# Designing a nanobody against MraZ

The target is the bacterial transcriptional regulator MraZ.

Target sequence: MFLGEFTHTLDEKNRIVIPASFRIFITDPQDREGFFVIVSPNPEERCLRLYTMSQWKRVSDRLREQAGKLEDPSAVLRFFATRGQFAPVDSQSRMVVPQKLLDHAGLRREVVLVGMMQWIEVWNVEEYREETQRLKSAPVDVKKALWSD

Starting nanobody, numbered sequentially rather than by an antibody scheme: QVQLVESGGGLVQAGGSLRLSCAASGRTSRNYPIGWFRQAQGKEREFVATIIAGLGLTYYTNSVKGRFTISRDDATNTVYLQMNSLKPEDTAIYYCAAALAWSFGTVRDVNGFDYWGQGTQVTVSS

In silico complex, binder last:
Amino acid sequence: MFLGEFTHTLDEKNRIVIPASFRIFITDPQDREGFFVIVSPNPEERCLRLYTMSQWKRVSDRLREQAGKLEDPSAVLRFFATRGQFAPVDSQSRMVVPQKLLDHAGLRREVVLVGMMQWIEVWNVEEYREETQRLKSAPVDVKKALWSD
Amino acid sequence: QVQLVESGGGLVQAGGSLRLSCAASGRTSRNYPIGWFRQAQGKEREFVATIIAGLGLTYYTNSVKGRFTISRDDATNTVYLQMNSLKPEDTAIYYCAAALAWSFGTVRDVNGFDYWGQGTQVTVSS
């Protein structure tokens, strides 16, 4: 379960360090090999999402179960073929973010890594500040989300 | 960081079967695509089959669907290509390949793979 916010500057090879605070929640050794990286499917979110492979398998299994309800399954496959990539994590806990994905998400050198429980988000710092200001102005009902009868 | 060794090639009559093996070592797991590609004399290397075992996904070129089966044995980290109903057109050097960084758009593309074995010859006689 990924939680917290961590600022980071991409190096010349577009690498980010996966925070130790996130790594302690990766219990399956094969999930430490890397992340499946996608551009957020919400077009109003200019961020990347990082999924461990076990988390990604659950997402893809859910999409397959719902495939009969999709009007254009080929469009969904095309979206991930062009906006998603498995990125390995090296022995120094660094992950290269592909330039194509950085460009799609509008990311620059300064980013924020945000734990979203089941995935990690990578945001441009300034756009993340705008997103948090938007949430402050239109508060989410956390009580209703956490407790439902 | 990945080492791949193919075996199982040879001479076989049309209609026969062969099983190719790709022993993988180094930094490999179920999360990485392992593929088979082939190169006939005078032609470019072409896609045959790929497996991503961690996602339960396999891919085949159209000319081998129904005849070839790709599989993985996790205990030995070995990928197999079972080739049935072989035709003279299947004659080629068969290469095993692996990718550590990959996307769904690159798993059938020769340029999407960074690690290659040395190949094993398959010859199908009439």

Every structure and every verdict on binding here comes from computation, not measurement.

## 1. Trp102Ile

Changing Trp102 to isoleucine in the binder's CDR3 gives a variant that ranks far worse than the starting design, which remains the parent sequence. The tryptophan rests against target Phe36, Met53 and Phe86, and its backbone hydrogen-bonds to that of Phe86. With isoleucine, no reliable binding pose emerges. A small, branched side chain probably cannot cover this broad hydrophobic patch.

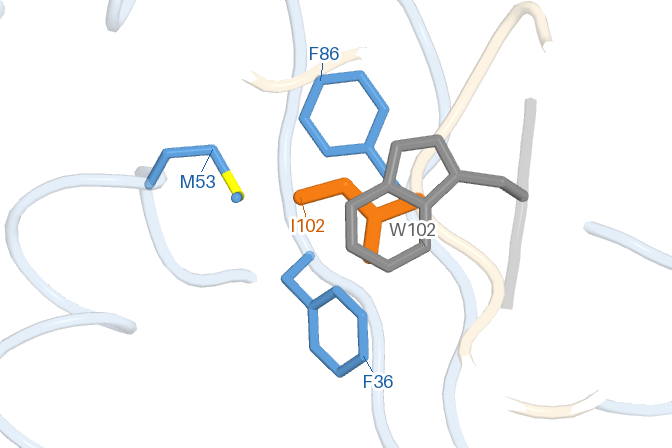
Trp102Ile overlaid on the parent's pose near target Phe36, Met53 and Phe86, with the old side chain gray, the new one orange and target residues blue. These views use one predicted model apiece and draw its polar contacts as dashes; the text follows the consensus of the predictions, so the two can differ.

## 2. Tyr32Ser and Leu55Asp

With Tyr32Ser in CDR1 and Leu55Asp in CDR2, predicted binding is much weaker. In the parent, Tyr32 lies against target Glu33 and Phe86, and Leu55 against Met53, Trp56 and Lys57. The variant cannot be placed with confidence and is dropped. Losing a ring and putting a charge on a largely nonpolar surface could each be costly, but their effects cannot be separated.

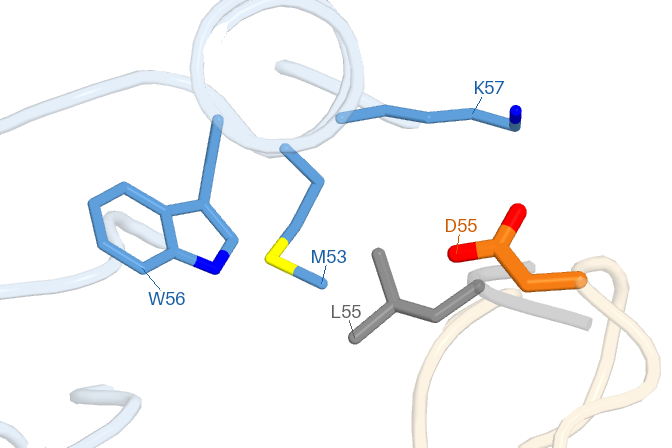
Leu55Asp laid onto the parent's pose beside target Met53, Trp56 and Lys57.

## 3. Ser29Arg and Leu100Met

The pairing of Ser29Arg in CDR1 with Leu100Met in CDR3 ranks worse, so the parent sequence stays. Ser29 hydrogen-bonds to target Glu33, whereas arginine only grazes it despite the opposite charge. Binder Tyr32 also loses its packing with Glu33, although Asn31 gains contact with target Phe86. Position 100 skims target Phe86 and Pro88 with either side chain, making the disturbance around Glu33 the likelier, though unproven, cause.

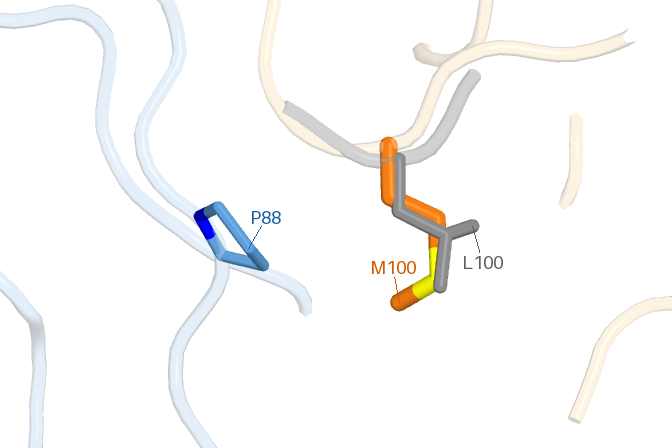
Leu100Met beside target Pro88.

## 4. Ala101Gly

Ala101Gly, in CDR3, weakens predicted binding and is not kept. Alanine lightly touches target Gln85, Phe86 and Pro88, and glycine stays near only the latter two. Such faint contacts explain little. Glycine may make the loop more flexible right beside binder Trp102.

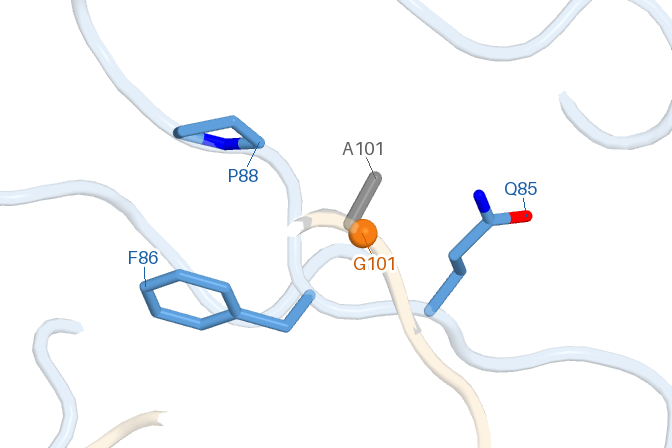
Ala101Gly with target Gln85, Phe86 and Pro88.

## 5. Asn31Asp and Phe104Leu

This variant carries Asn31Asp in CDR1 and Phe104Leu in CDR3, and it ranks worse. Asn31 hydrogen-bonds to target Glu33 and the backbone of Gln30. Aspartate, whose side chain cannot donate such bonds, loses both while lying against Met53 and Phe86. Binder Ser29 and Tyr32 also let go of Glu33, which forms a salt bridge with binder Arg27 instead.

At position 104, leucine meets target Ala81 in place of Phe36. Either change could account for the decline, and neither is carried forward.

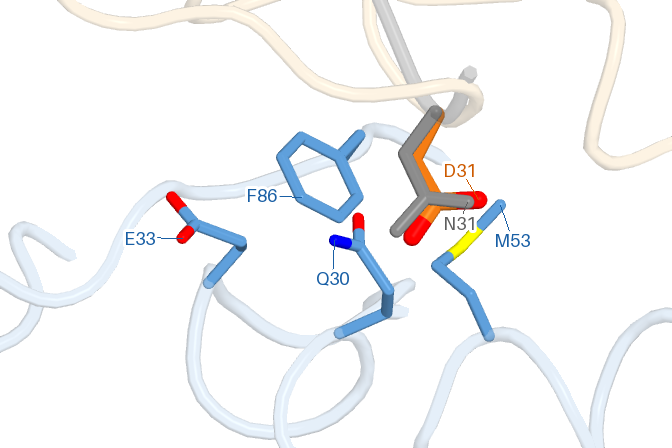
Asn31Asp among target Gln30, Glu33, Met53 and Phe86.

## 6. Arg27Gly

After Arg27Gly in CDR1, the ranking is essentially unchanged, and the parent sequence is retained. Arginine only brushes target Glu33, Pro88 and Val89. Glycine makes no consistent contact, while binder Phe104 picks up target Ala81. The long, charged side chain appears to contribute little here.

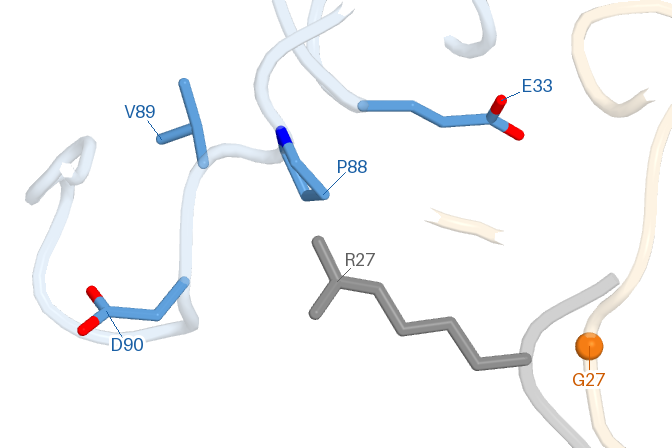
Arg27Gly near target Glu33, Pro88, Val89 and Asp90.

## 7. Gly54Tyr

With Gly54Tyr in CDR2, predicted binding is stronger. Glycine scarcely reaches target Lys57, but tyrosine lies across Gln30, Met53, Ser54 and Lys57. Elsewhere, binder Phe104 gains contact with target Trp56. The ring probably helps by covering surface that glycine leaves bare. This variant becomes the parent sequence.

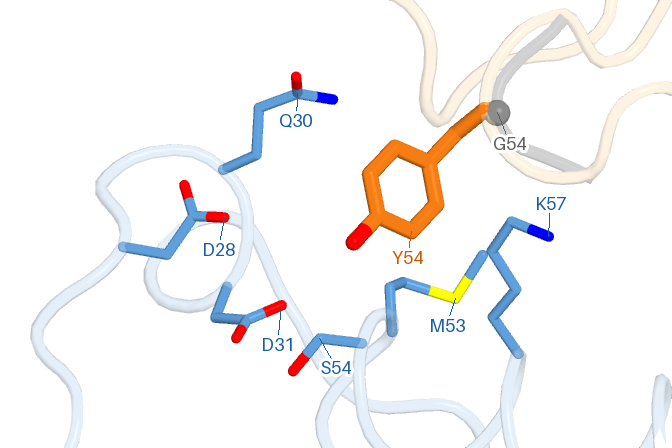
Gly54Tyr with target residues including Gln30, Met53, Ser54 and Lys57.

## 8. Arg30Ser and Tyr32His

Two CDR1 changes, Arg30Ser and Tyr32His, together rank better. Serine hydrogen-bonds to target Gln30, which arginine only skirted. Binder Ser29 and Asn31 also settle against Gln30, and Asn31 adds a hydrogen bond to it. Histidine, meanwhile, has only faint contact with target Glu33 and Phe86, where tyrosine sat firmly.

A closer fit around Gln30 seems to outweigh the lost packing, though neither change can be credited alone. Both join Tyr54 in the parent sequence.

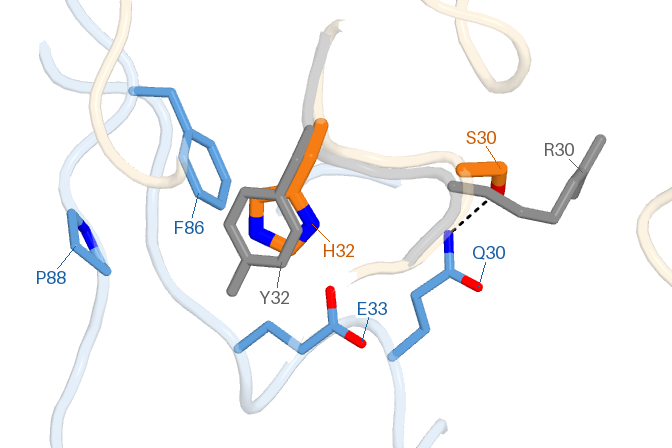
Tyr32His and Arg30Ser with target Gln30, Glu33, Phe86 and Pro88.

## 9. Ser29Asn and Phe104Val

Predicted binding weakens when Ser29Asn in CDR1 accompanies Phe104Val in CDR3. Asparagine preserves serine's contacts with target Gln30 and Glu33, but nearby binder Asn31 loses its hydrogen bonds to Glu33 and the Gln30 backbone. Valine keeps contact with target Ala81 but no longer reaches Phe36. Both loops give something up, so the cause is ambiguous. The parent sequence stands.

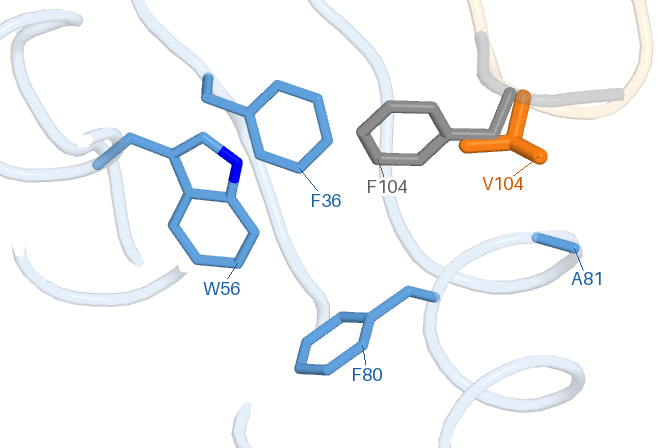
Phe104Val near target Phe36, Trp56, Phe80 and Ala81.

## 10. Tyr54Trp

The CDR2 change Tyr54Trp ranks worse, and tyrosine stays. In the current parent, Tyr54 contacts target Met53, Ser54 and Lys57. Tryptophan gives up Ser54, yet adds a hydrogen bond to the Met53 backbone and another from its own backbone to Lys57. These contacts do not readily explain the decline; the larger ring may simply fit less well.

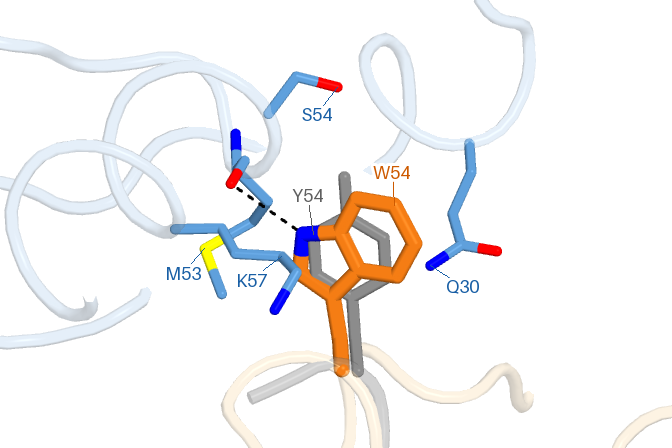
Tyr54Trp beside target Gln30, Met53, Ser54 and Lys57.

## 11. Arg27Ile and Phe104Ser

Combining Arg27Ile in CDR1 with Phe104Ser in CDR3 makes predicted binding far weaker. In this parent, Arg27 hydrogen-bonds to the backbone of target Val89, and Phe104 sits against Phe36 and Ala81. The variant has no dependable pose and is discarded. Since removing Arg27 made little difference in an earlier parent, the lost ring is the stronger suspect, although this pair does not isolate it.

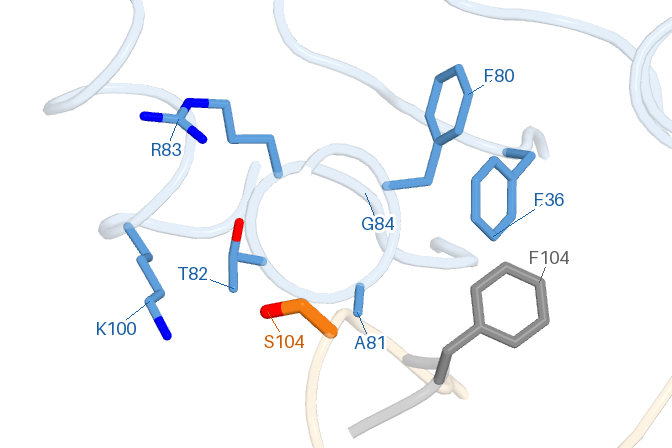
Phe104Ser overlaid on the parent's pose, with target residues including Phe36, Phe80 and Ala81.

## 12. Phe104Tyr

Phe104Tyr, in CDR3, ranks better than the parent sequence. Tyrosine keeps the ring's contacts with target Phe36 and Ala81, adds Phe80, and hydrogen-bonds to Trp56. It appears well matched to this site, offering a ring to the hydrophobic residues and a hydroxyl that can pair with the indole NH of tryptophan. The change is carried forward.

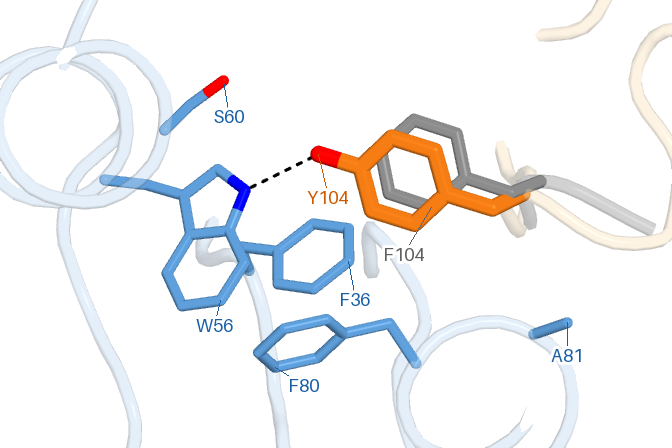
Phe104Tyr among target Phe36, Trp56, Ser60, Phe80 and Ala81.

## 13. Tyr104Lys

At the same position, Tyr104Lys ranks far worse and is rejected. The nanobody can no longer be placed reliably, so lysine's contacts are unknown. A flexible chain ending in a charge is presumably a poor substitute for a ring among target Phe36, Trp56, Phe80 and Ala81.

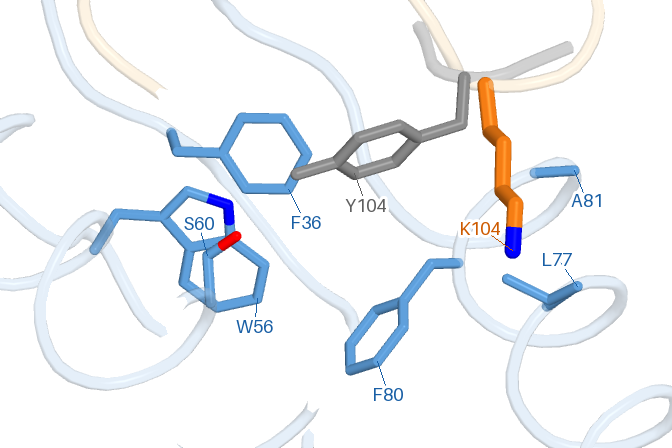
Tyr104Lys laid onto the parent's pose, with target residues including Phe36, Trp56, Phe80 and Ala81.

## 14. Ser30Thr

Ser30Thr in CDR1 leaves predicted binding about level, and the parent keeps serine. Both residues hydrogen-bond to target Gln30, and in the variant binder Asn31 also meets target Phe86. The shared hydroxyl seems to be what matters, with the extra methyl group merely tolerated.

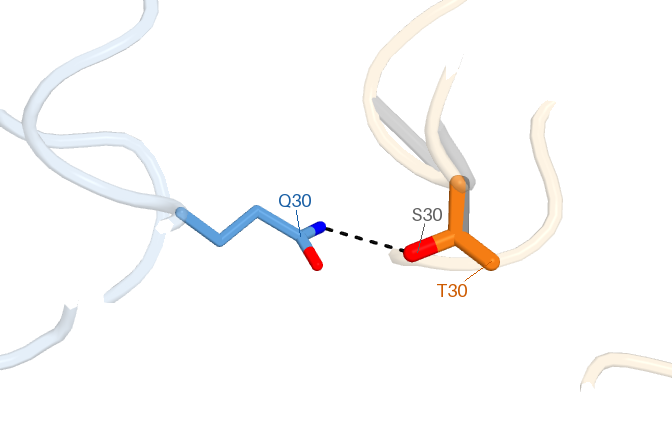
Ser30Thr beside target Gln30.

## 15. Tyr104Ile

With Tyr104Ile in CDR3, the design ranks worse, so tyrosine remains. Isoleucine holds on to target Ala81 but loses Phe36, Phe80 and the hydrogen bond to Trp56. Leucine and valine likewise sat only against Ala81, and here the change is tested alone. Hydrophobicity without the reach of a ring appears insufficient.

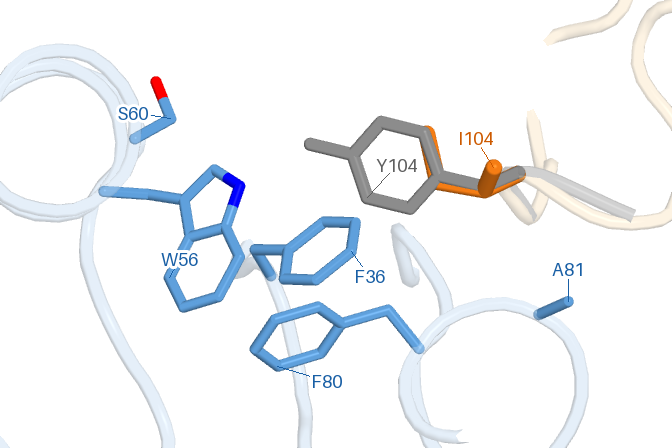
Tyr104Ile with target Phe36, Trp56, Ser60, Phe80 and Ala81.

## 16. Leu55Tyr and Gly56Gln

The neighboring CDR2 changes Leu55Tyr and Gly56Gln weaken predicted binding greatly, and neither is kept. In the parent, Leu55 fits against target Met53, Trp56 and Lys57, and its backbone hydrogen-bonds to Arg64, which binder Gly56 just reaches. The variant's pose is uncertain. Added bulk may crowd the site, or the loop may need glycine's backbone freedom.

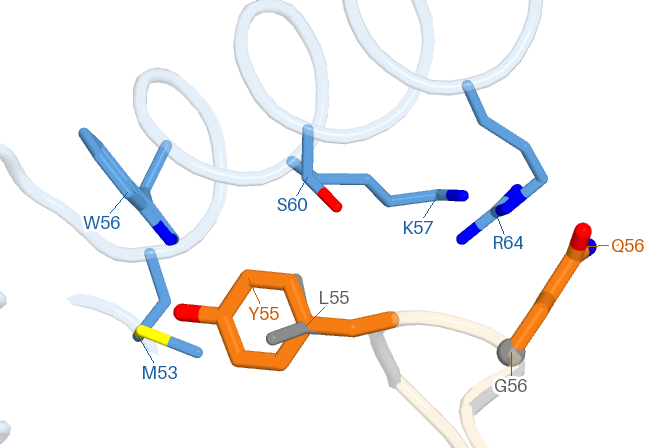
Leu55Tyr and Gly56Gln overlaid on the parent's pose near target Met53, Trp56, Lys57, Ser60 and Arg64.

## 17. Ser103Gln

The CDR3 variant Ser103Gln ranks worse, leaving the parent sequence as it is. Glutamine retains serine's contact with target Gln85 and adds a hydrogen bond to it, while binder Tyr54 regains target Gln30. The contacts do not explain this result, and an added hydrogen bond evidently does not guarantee a better ranking.

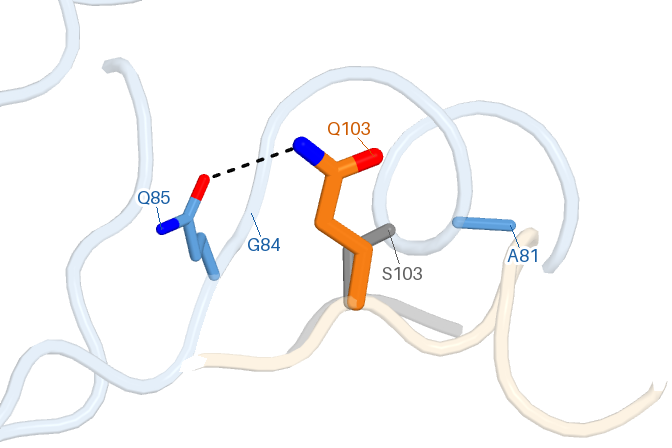
Ser103Gln near target Ala81, Gly84 and Gln85.

## 18. Tyr104Arg

For Tyr104Arg in CDR3, predicted binding is much weaker, and the change is dropped. Tyrosine's fit against target Phe36, Trp56, Phe80 and Ala81 gives way to an unreliable pose. Arginine has a flat end group and can donate hydrogen bonds, but as with lysine, its charge is probably costly to bury here.

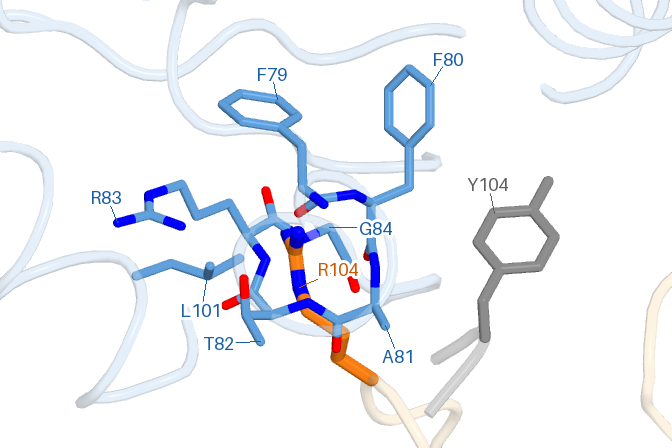
Tyr104Arg laid onto the parent's pose, with target residues including Phe79, Phe80, Ala81 and Arg83.

## The resulting design

The best design overall is variant 12, which carries Arg30Ser, Tyr32His, Gly54Tyr and Phe104Tyr. It ranks far better than the starting nanobody, and its interface is predicted with confidence.

Final sequence: QVQLVESGGGLVQAGGSLRLSCAASGRTSSNHPIGWFRQAQGKEREFVATIIAYLGLTYYTNSVKGRFTISRDDATNTVYLQMNSLKPEDTAIYYCAAALAWSYGTVRDVNGFDYWGQGTQVTVSS

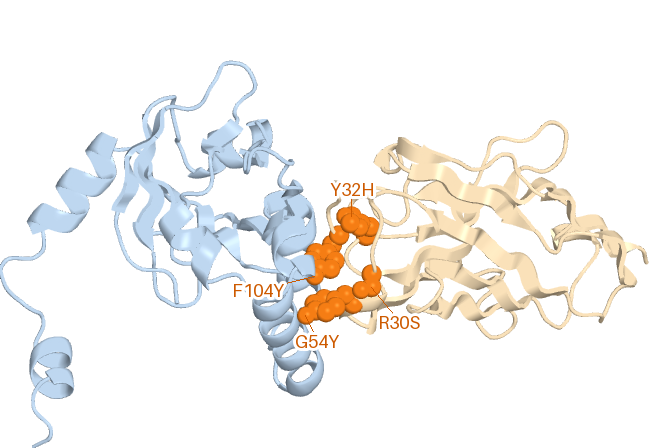
The whole final complex, with the target pale blue, the binder pale orange and side chains that differ from the start as orange spheres.

## What MraZ wants from a binder

The predictions favor aromatic side chains in CDR3: tryptophan at 102 against target Phe36 and Phe86, and tyrosine at 104 against Phe36, Phe80 and Ala81, with a hydrogen bond to Trp56. Beside them, alanine is preferred to glycine at 101, and serine to glutamine at 103.

In CDR2, they favor tyrosine at 54 over both glycine and tryptophan. Together with binder Leu55, it covers the target helix from Met53 to Lys57. In CDR1, the favored pattern is compact and polar, with Ser29, serine or threonine at 30, and Asn31 forming a hydrogen-bond network around target Gln30 and Glu33.

The clearest things to avoid are a positive charge at 104 and an aliphatic replacement for the ring at 102 or 104. On the less certain evidence of paired changes, the predictions also disfavor aspartate at 31 or 55, larger residues at 29, and extra bulk at 55 and 56.